# Mutating a minibinder against a Nocardia PadR-family regulator

Our target is an Acidobacterial PadR-family transcriptional regulator from Nocardia.

Target sequence: MRITPTVASVLREFLEDPSRSRYGFELMKCCEIPSGSLYPILARLERAAWIIGQSESIDPVKEGRPPRKHYRLTETGTVAARAALANFSAHLDKLSARLRLPVTD

Starting binder: HMSAAELLSDIRFRIKLAISELERNPDAAVSYADSAKNRIVNGPFAGSPIGKRLLRIIDEIYRRAEESKRKLARGEIPQ

The predicted pose of the binder on its target:
Amino acid sequence: MRITPTVASVLREFLEDPSRSRYGFELMKCCEIPSGSLYPILARLERAAWIIGQSESIDPVKEGRPPRKHYRLTETGTVAARAALANFSAHLDKLSARLRLPVTD
Amino acid sequence: HMSAAELLSDIRFRIKLAISELERNPDAAVSYADSAKNRIVNGPFAGSPIGKRLLRIIDEIYRRAEESKRKLARGEIPQ
């Protein structure tokens, strides 16, 4: 999986609470990215089995809307996302140091 | 809802993303830097030593983003 800044932002948001399901609109807001950027990322993560998408369990007539799709990390996805972000962050830390812009955690 | 430590980590992450975009995507670098700056000035670190330090890094990011924009416009940065 290629990790871009946008993909890293999405993975970081999922890792805030790996057991929590997220809606697309929530991810767009938190990561500050448009739907055209988000949904290709979610499709790639689903294809890799890092996340699972699931429709809400609601009565659309009673609720007056269709069910929304929400996503959560799989067990495999949690392990893979942590590893991918650790490598990405290590790369960014080296870059920041090389550019004399140290941003420490 | 976020702890001070969690917010600081989030601010630092956004600054790192800005740095990663500086050379070839300076408009994105500015966008990430703006996002981090807003969280400092509107949050609990406004006026604090750590907030001031991070704002100095952000100011340097803005300066380097302008340099990158000029270099890209002249064709001085290889793709």

Every structure and binding outcome here is a computer prediction, and none has been measured.

## E6Q, I15T and E67K

In this model, E6Q, I15T and E67K together appear to leave the binder better at binding the target. Look at position 6, in the binder's first helix. Glu6 sits near the target's Glu16, negative beside negative, whereas neutral Gln6 makes a hydrogen bond to it. Along the same helix, Thr15 touches the target's Val103 just as Ile15 does, though the binder's Ile19 loses touch with the target's Leu95. Position 67, in the third helix, has no lasting contact either way.

Relieving the repulsion is a plausible explanation, but the mutations arrive together and we cannot divide the credit. All three go forward as our parent sequence, the best design so far.

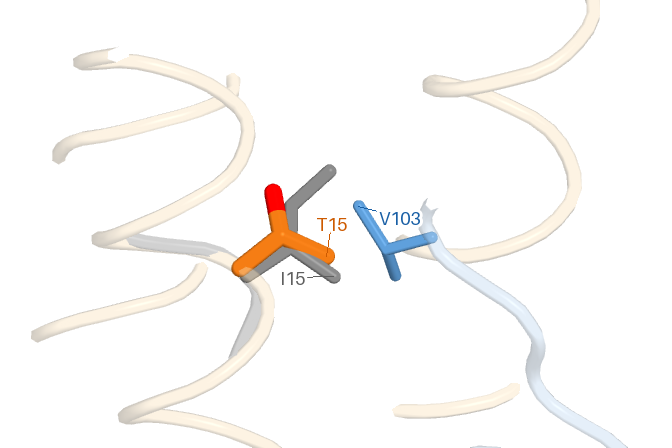
I15T beside the target's Val103, with the old side chain in gray, the new one in orange and target residues in blue. Here and below, any dashes link polar atoms that lie close in one sampled model; the text counts only contacts that most of the models share.

## D10L

Predicted binding improves after D10L. Asp10, in the first helix, forms a salt bridge with the target's Arg12, and Leu10 rests against that arginine instead. Why might giving up a salt bridge help? Arginine has a hydrocarbon stretch that leucine can lie along, and an aspartate is costly to pull away from water. Leucine also suits a helix better. These are inferences, but this mutation stands alone, so the gain belongs to it. Leu10 joins the parent sequence.

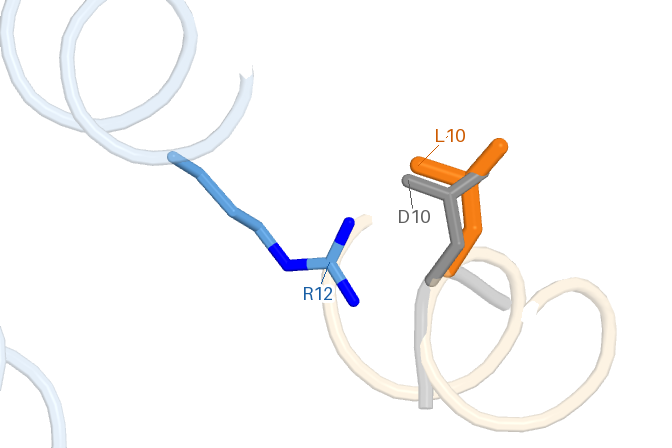
D10L next to the target's Arg12.

## S20F, L22M and A28S

With the parent sequence as the baseline, S20F, L22M and A28S raise predicted affinity. Ser20, in the first helix, only grazes the target's Pro5, Leu92 and Leu95. Phe20 settles against these and reaches Phe88 and His91 too, putting a broad ring on a largely hydrophobic surface. Nearby, Leu22 just brushes the target's Leu101, while the longer, flexible Met22 lies against both Leu99 and Leu101. Position 28, in the second helix, has no steady contact before or after.

The binder's own Arg12 also adjusts, moving its backbone hydrogen bond from the target's Thr104 to Val103 and losing its packing against Asp105. Fuller hydrophobic contact probably explains the gain, though no mutation is isolated. We carry all three forward.

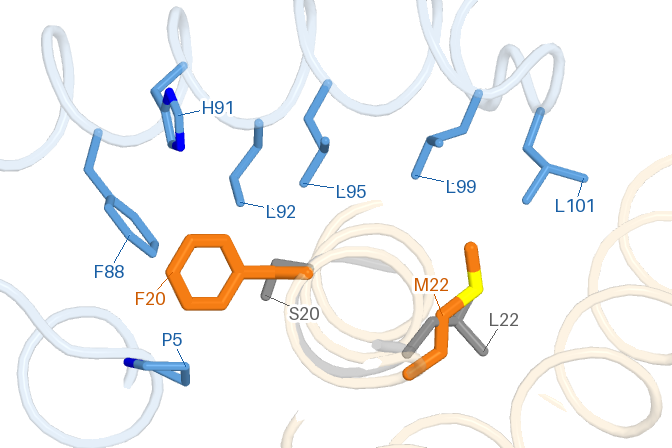
S20F and L22M among the target's Pro5, Phe88, His91, Leu92, Leu95, Leu99 and Leu101.

## L10E, R12V and E60I

Modelled binding worsens sharply with L10E, R12V and E60I. In the parent sequence, the binder's Arg12 reaches from the first helix to the target's C-terminal tail. It lies against Val103, hydrogen-bonds to that residue's backbone and forms a salt bridge with Asp105. Short, uncharged Val12 manages only a contact with Thr104.

Leu10 by now touches the target's Arg12 only lightly. Glu10 makes a salt bridge there, but also brings negative charge near the target's Glu16. In the third helix, Glu60 rests against the target's Leu101, whereas Ile60 scarcely reaches Leu99. Any of these could contribute, and we keep the parent sequence.

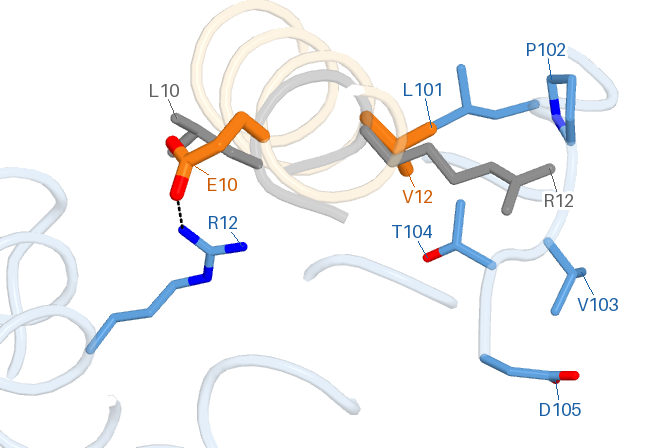
R12V and L10E with the target's Arg12 and its tail from Leu101 to Asp105.

## R12K

R12K appears to leave the binder no better or worse at binding in this model. Lys12 keeps the contact with the target's Val103, but loses the backbone hydrogen bond and the salt bridge to Asp105. So those polar links seem dispensable, at least when the replacement is still long, positive and able to lie along Val103. With no clear gain, Arg12 stays.

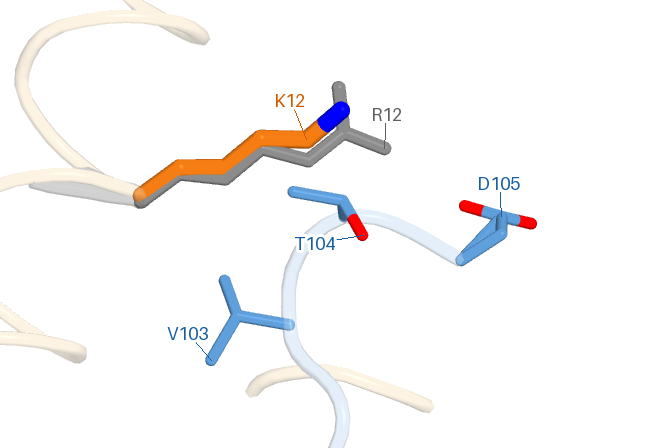
R12K beside the target's Val103, Thr104 and Asp105.

## R12L, F13M and I19M

Predicted binding deteriorates greatly after R12L, F13M and I19M. The model cannot place this binder reliably, so we can only discuss what is removed from the first helix. Arg12 holds the target's tail, Phe13 covers the target's Ala8, Ser9 and Arg12, and Ile19 sits against its Ser96 and Leu101. The replacements are all hydrophobic, but losing a charge, a flat ring and a branched shape at once may disturb too much. The parent sequence stands.

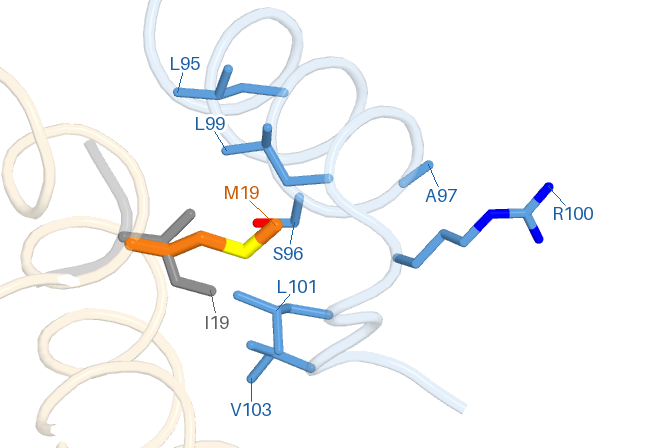
I19M, laid onto the parent sequence's pose, near the target's Leu95, Ser96, Leu99, Leu101 and Val103.

## I61V

Against the parent sequence, I61V keeps predicted affinity at about baseline. Ile61, in the third helix, only skims the target's Leu101, and valine, one carbon smaller, does the same. Presumably that carbon contributes little to the interface. We retain Ile61.

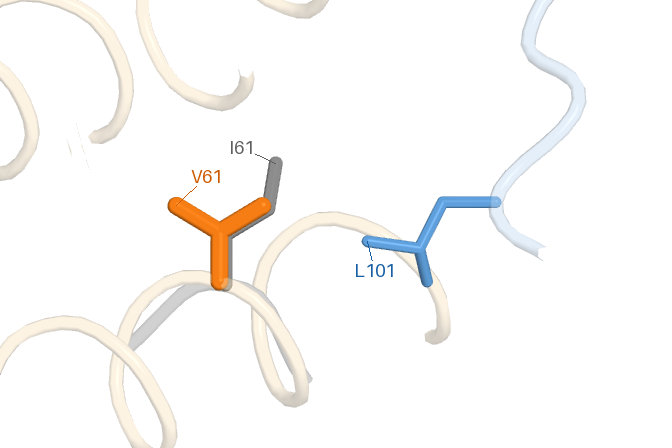
I61V near the target's Leu101.

## Y32K

Computed binding falls steeply with Y32K. Tyr32, in the binder's second helix, lies against the target's Pro5, and Lys32 hardly touches it. The binder's Arg14 gains some packing against the target's Glu32, evidently not enough to compensate. Aromatic rings make good partners for proline, offering a flat face that a thin, charged lysine lacks. That probably explains why this single mutation costs so much. We keep Tyr32.

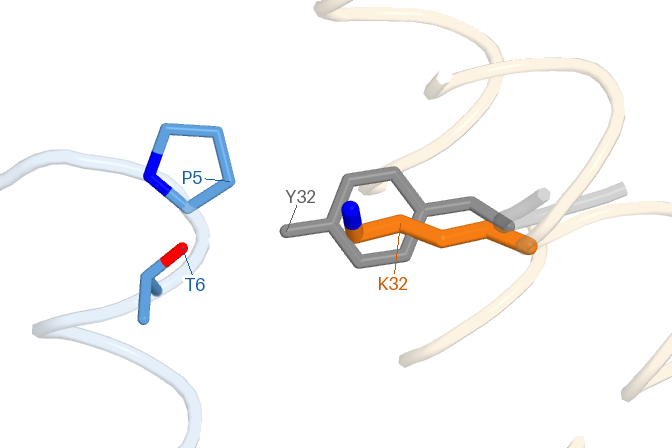
Y32K beside the target's Pro5 and Thr6.

## L10F, L54V and E60I

In this model, L10F, L54V and E60I appear to leave the binder much worse at binding. Phe10 only brushes the target's Arg12 and Cys30, adding little over leucine. In the third helix, Val54 loses the faint contact that Leu54 has with the target's Val103, while Ile60 keeps the contact with Leu101 and adds Pro102.

Now look beyond the mutated residues. The binder's Arg12 loses its hydrogen bond to the target's Val103. The binder's Arg14 loses its salt bridge with the target's Glu32, and its backbone hydrogen bond moves from Cys30 to Cys31. These indirect losses may outweigh the added packing, though we cannot say which mutation causes them. None is carried forward.

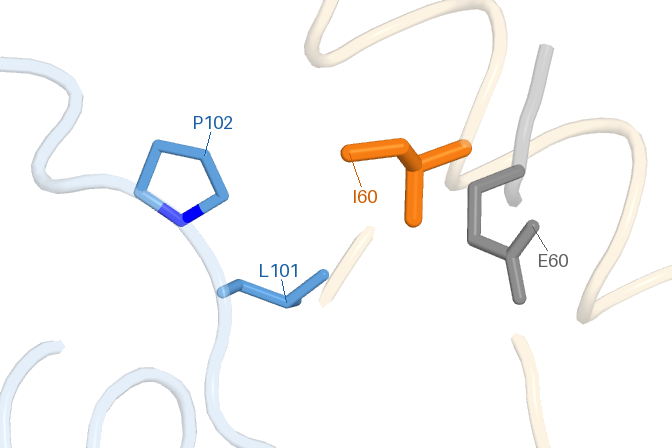
E60I with the target's Leu101 and Pro102.

## L10D, T15I and M22L

Predicted binding declines after L10D, T15I and M22L, which all restore starting residues. Asp10 recovers its salt bridge with the target's Arg12, and the binder's Ser9 gains a backbone hydrogen bond to that arginine. Ile15 touches the target's Val103, as threonine does. Leu22 gives up methionine's contact with the target's Leu99 and only grazes Leu101.

The result agrees with the earlier preference for leucine over aspartate at position 10, and thinner packing at position 22 may add to the loss. Notice that extra polar contacts need not make a better design. The parent sequence stays.

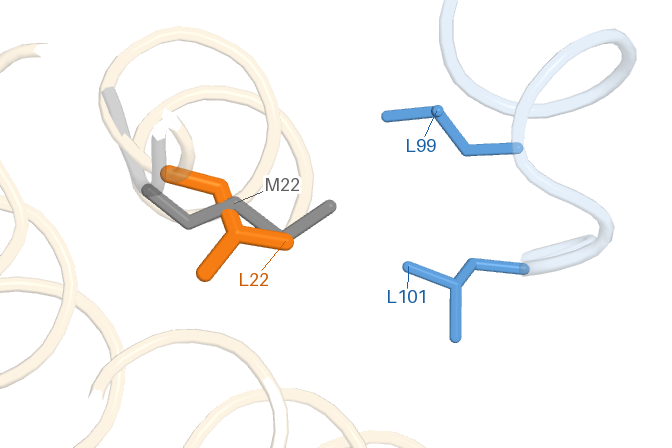
M22L beside the target's Leu99 and Leu101.

## S9Q, L10M and E21D

Relative to the parent sequence, S9Q, L10M and E21D lower predicted affinity. All lie in the first helix. Ser9 hydrogen-bonds to the target's Arg12, while the longer Gln9 makes only a glancing contact. Met10, like leucine, touches that arginine lightly. Glu21 rests against the target's Pro5, which the shorter Asp21 struggles to reach. The swaps at positions 9 and 21 keep similar chemistry but change length, so reach may be what matters. We adopt none of them.

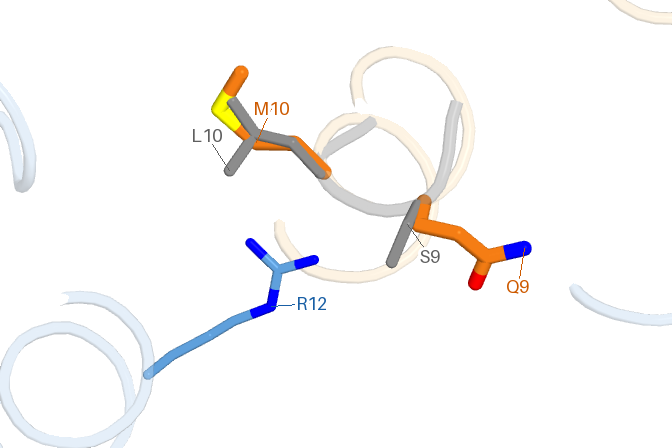
S9Q and L10M around the target's Arg12.

## S9A, R12P and T15V

Modelled binding worsens greatly with S9A, R12P and T15V. Ala9 has no hydroxyl for the hydrogen bond to the target's Arg12. Pro12 touches Thr104 in place of arginine's links to Val103 and Asp105, and proline also tends to disrupt a helix. Val15 loses threonine's contact with the target's Val103.

The losses spread further: the binder's Lys16 and Ile57 let go of Val103, and its Glu60 leaves Leu101. Much of the grip on the target's tail is gone, which probably explains the size of the drop. We stay with the parent sequence.

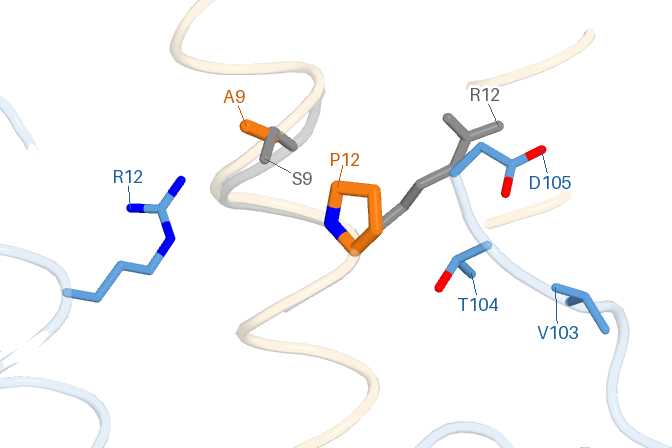
R12P and S9A with the target's Arg12, Val103, Thr104 and Asp105.

## R14E

R14E appears to leave the binder worse at binding in this model. Arg14, in the first helix, hydrogen-bonds to the backbone of the target's Cys30 and forms a salt bridge with Glu32, in a target loop. Glu14 makes no stable contact. The binder's second helix loses its hold on Glu32 as well, both the hydrogen bond from Ser35 and the salt bridge from Arg39. Reversing the charge seems to undo the whole polar network around this acidic residue. Arg14 remains.

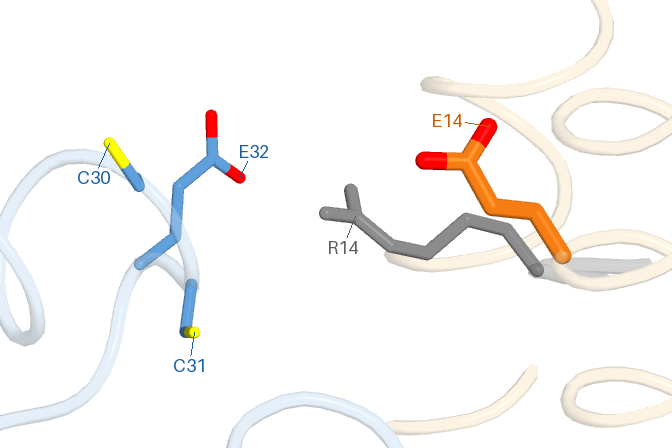
R14E near the target's Cys30, Cys31 and Glu32.

## L10V, R12Y and Y32N

Predicted binding deteriorates sharply after L10V, R12Y and Y32N. No trustworthy pose emerges, so we have no new contacts to read. Val10 shortens the side chain near the target's Arg12, Tyr12 removes the positive charge facing Asp105, and Asn32 takes the ring away from the target's Pro5. Having seen the cost of Y32K, we might suspect that ring, but this design cannot separate the causes. The parent sequence is unchanged.

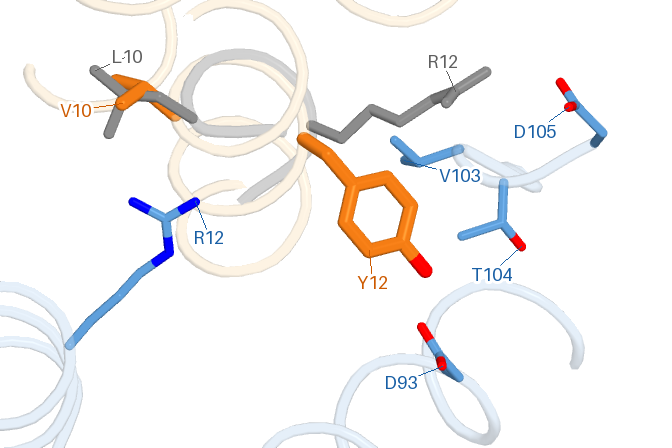
R12Y and L10V, overlaid on the parent sequence's pose, with the target's Arg12, Asp93, Val103, Thr104 and Asp105.

## R53Y

With the parent sequence as the baseline, R53Y leaves predicted affinity about level. Arg53, in the third helix, forms a salt bridge with the target's Asp105. Tyr53 instead hydrogen-bonds to the backbone of Pro102, while the binder's Ile57 loses contact with the target's Val103. The gains and losses may roughly cancel, suggesting more than one way to engage the tail from here. We keep Arg53.

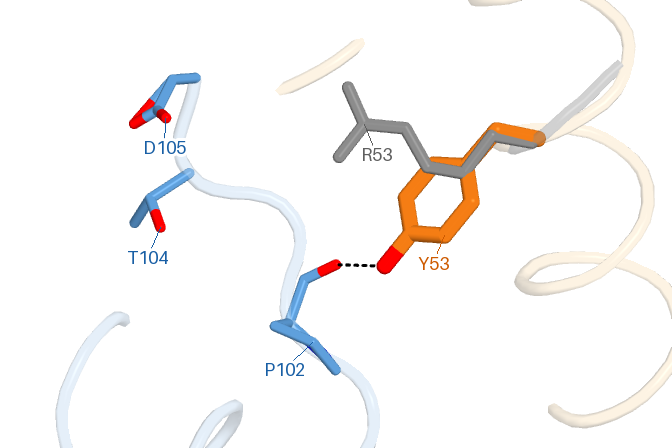
R53Y with the target's Pro102, Thr104 and Asp105.

## L17W, F20I and M22F

Computed binding drops heavily with L17W, F20I and M22F, and the model finds no dependable placement for the binder. In the parent sequence, Leu17 meets the target's Pro5 and Phe88, Phe20 covers the adjoining hydrophobic patch, and Met22 meets Leu99 and Leu101. Tryptophan may crowd the first site, isoleucine may underfill the second, and phenylalanine may be too rigid for the third. These are guesses, but hydrophobicity alone does not appear sufficient. None goes forward.

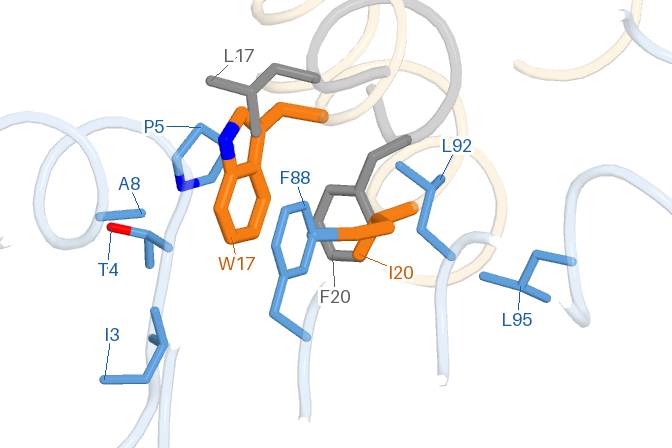
L17W and F20I near the target's Pro5, Ala8, Phe88, Leu92 and Leu95.

## I19W

In this model, I19W appears to leave the binder far worse at binding. Ile19 fits against the target's Ser96 and Leu101. Trp19 keeps Ser96, trades Leu101 for Leu99 and hydrogen-bonds to the backbone of Leu95.

But the whole binder shifts. Its Arg12 and Thr15 lose their hold on the target's Val103, and although its Ile57 gains contact with Leu99, its Arg64 ends up near the target's Arg98, positive beside positive. The large ring probably cannot fit without displacing the rest of the interface. We keep Ile19.

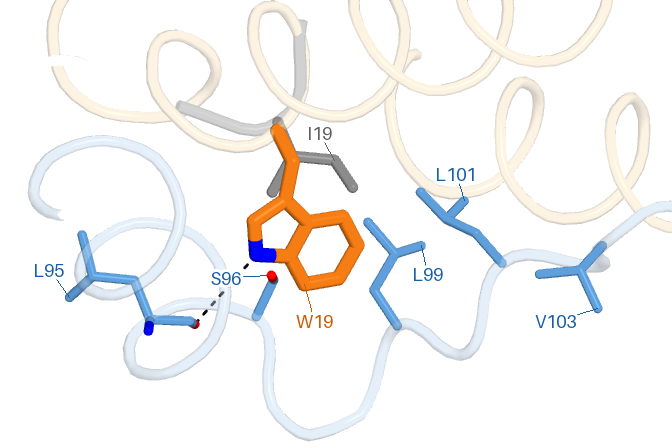
I19W among the target's Leu95, Ser96, Leu99, Leu101 and Val103.

## The resulting binder

Our best design carries E6Q, D10L, I15T, S20F, L22M, A28S and E67K. It is predicted to bind far better than the starting binder, and the model is confident about its interface.

Final sequence: HMSAAQLLSLIRFRTKLAIFEMERNPDSAVSYADSAKNRIVNGPFAGSPIGKRLLRIIDEIYRRAEKSKRKLARGEIPQ

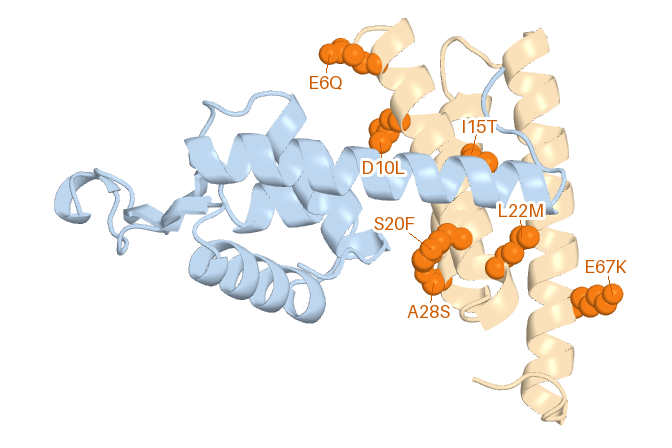
The final complex, with the target in pale blue, the binder in pale orange and side chains that differ from the start as orange spheres.

## What this target wants

So what do the predictions favor? They favor well-fitted hydrophobic side chains on the target's Pro5 and its helix around Phe88 to Leu95. The binder supplies Leu17, Phe20 and Tyr32, with the clearest evidence for the ring at position 32. Toward the target's Leu99 and Leu101, they favor a compact Ile19 and, less certainly, a flexible Met22.

For the target's tail, they favor a long, positive residue at binder position 12, either arginine or lysine. Thr15, Lys16 and Ile57 help hold the target's Val103, while Glu60 and Arg64 meet Leu101. The target's Glu32 calls for a positive Arg14, supported by Ser35 and Arg39. Around the target's Arg12, the favored design offers Ser9 and Phe13, with leucine preferred to aspartate at position 10. Positions 53 and 61 tolerate the changes tried.

The predictions argue against tryptophan at position 19, lysine at position 32 and negative charge at position 14, and more tentatively against acids near the target's Glu16 or uncharged residues at binder position 12. Above all, they favor judging a new contact by what happens to the rest of the interface.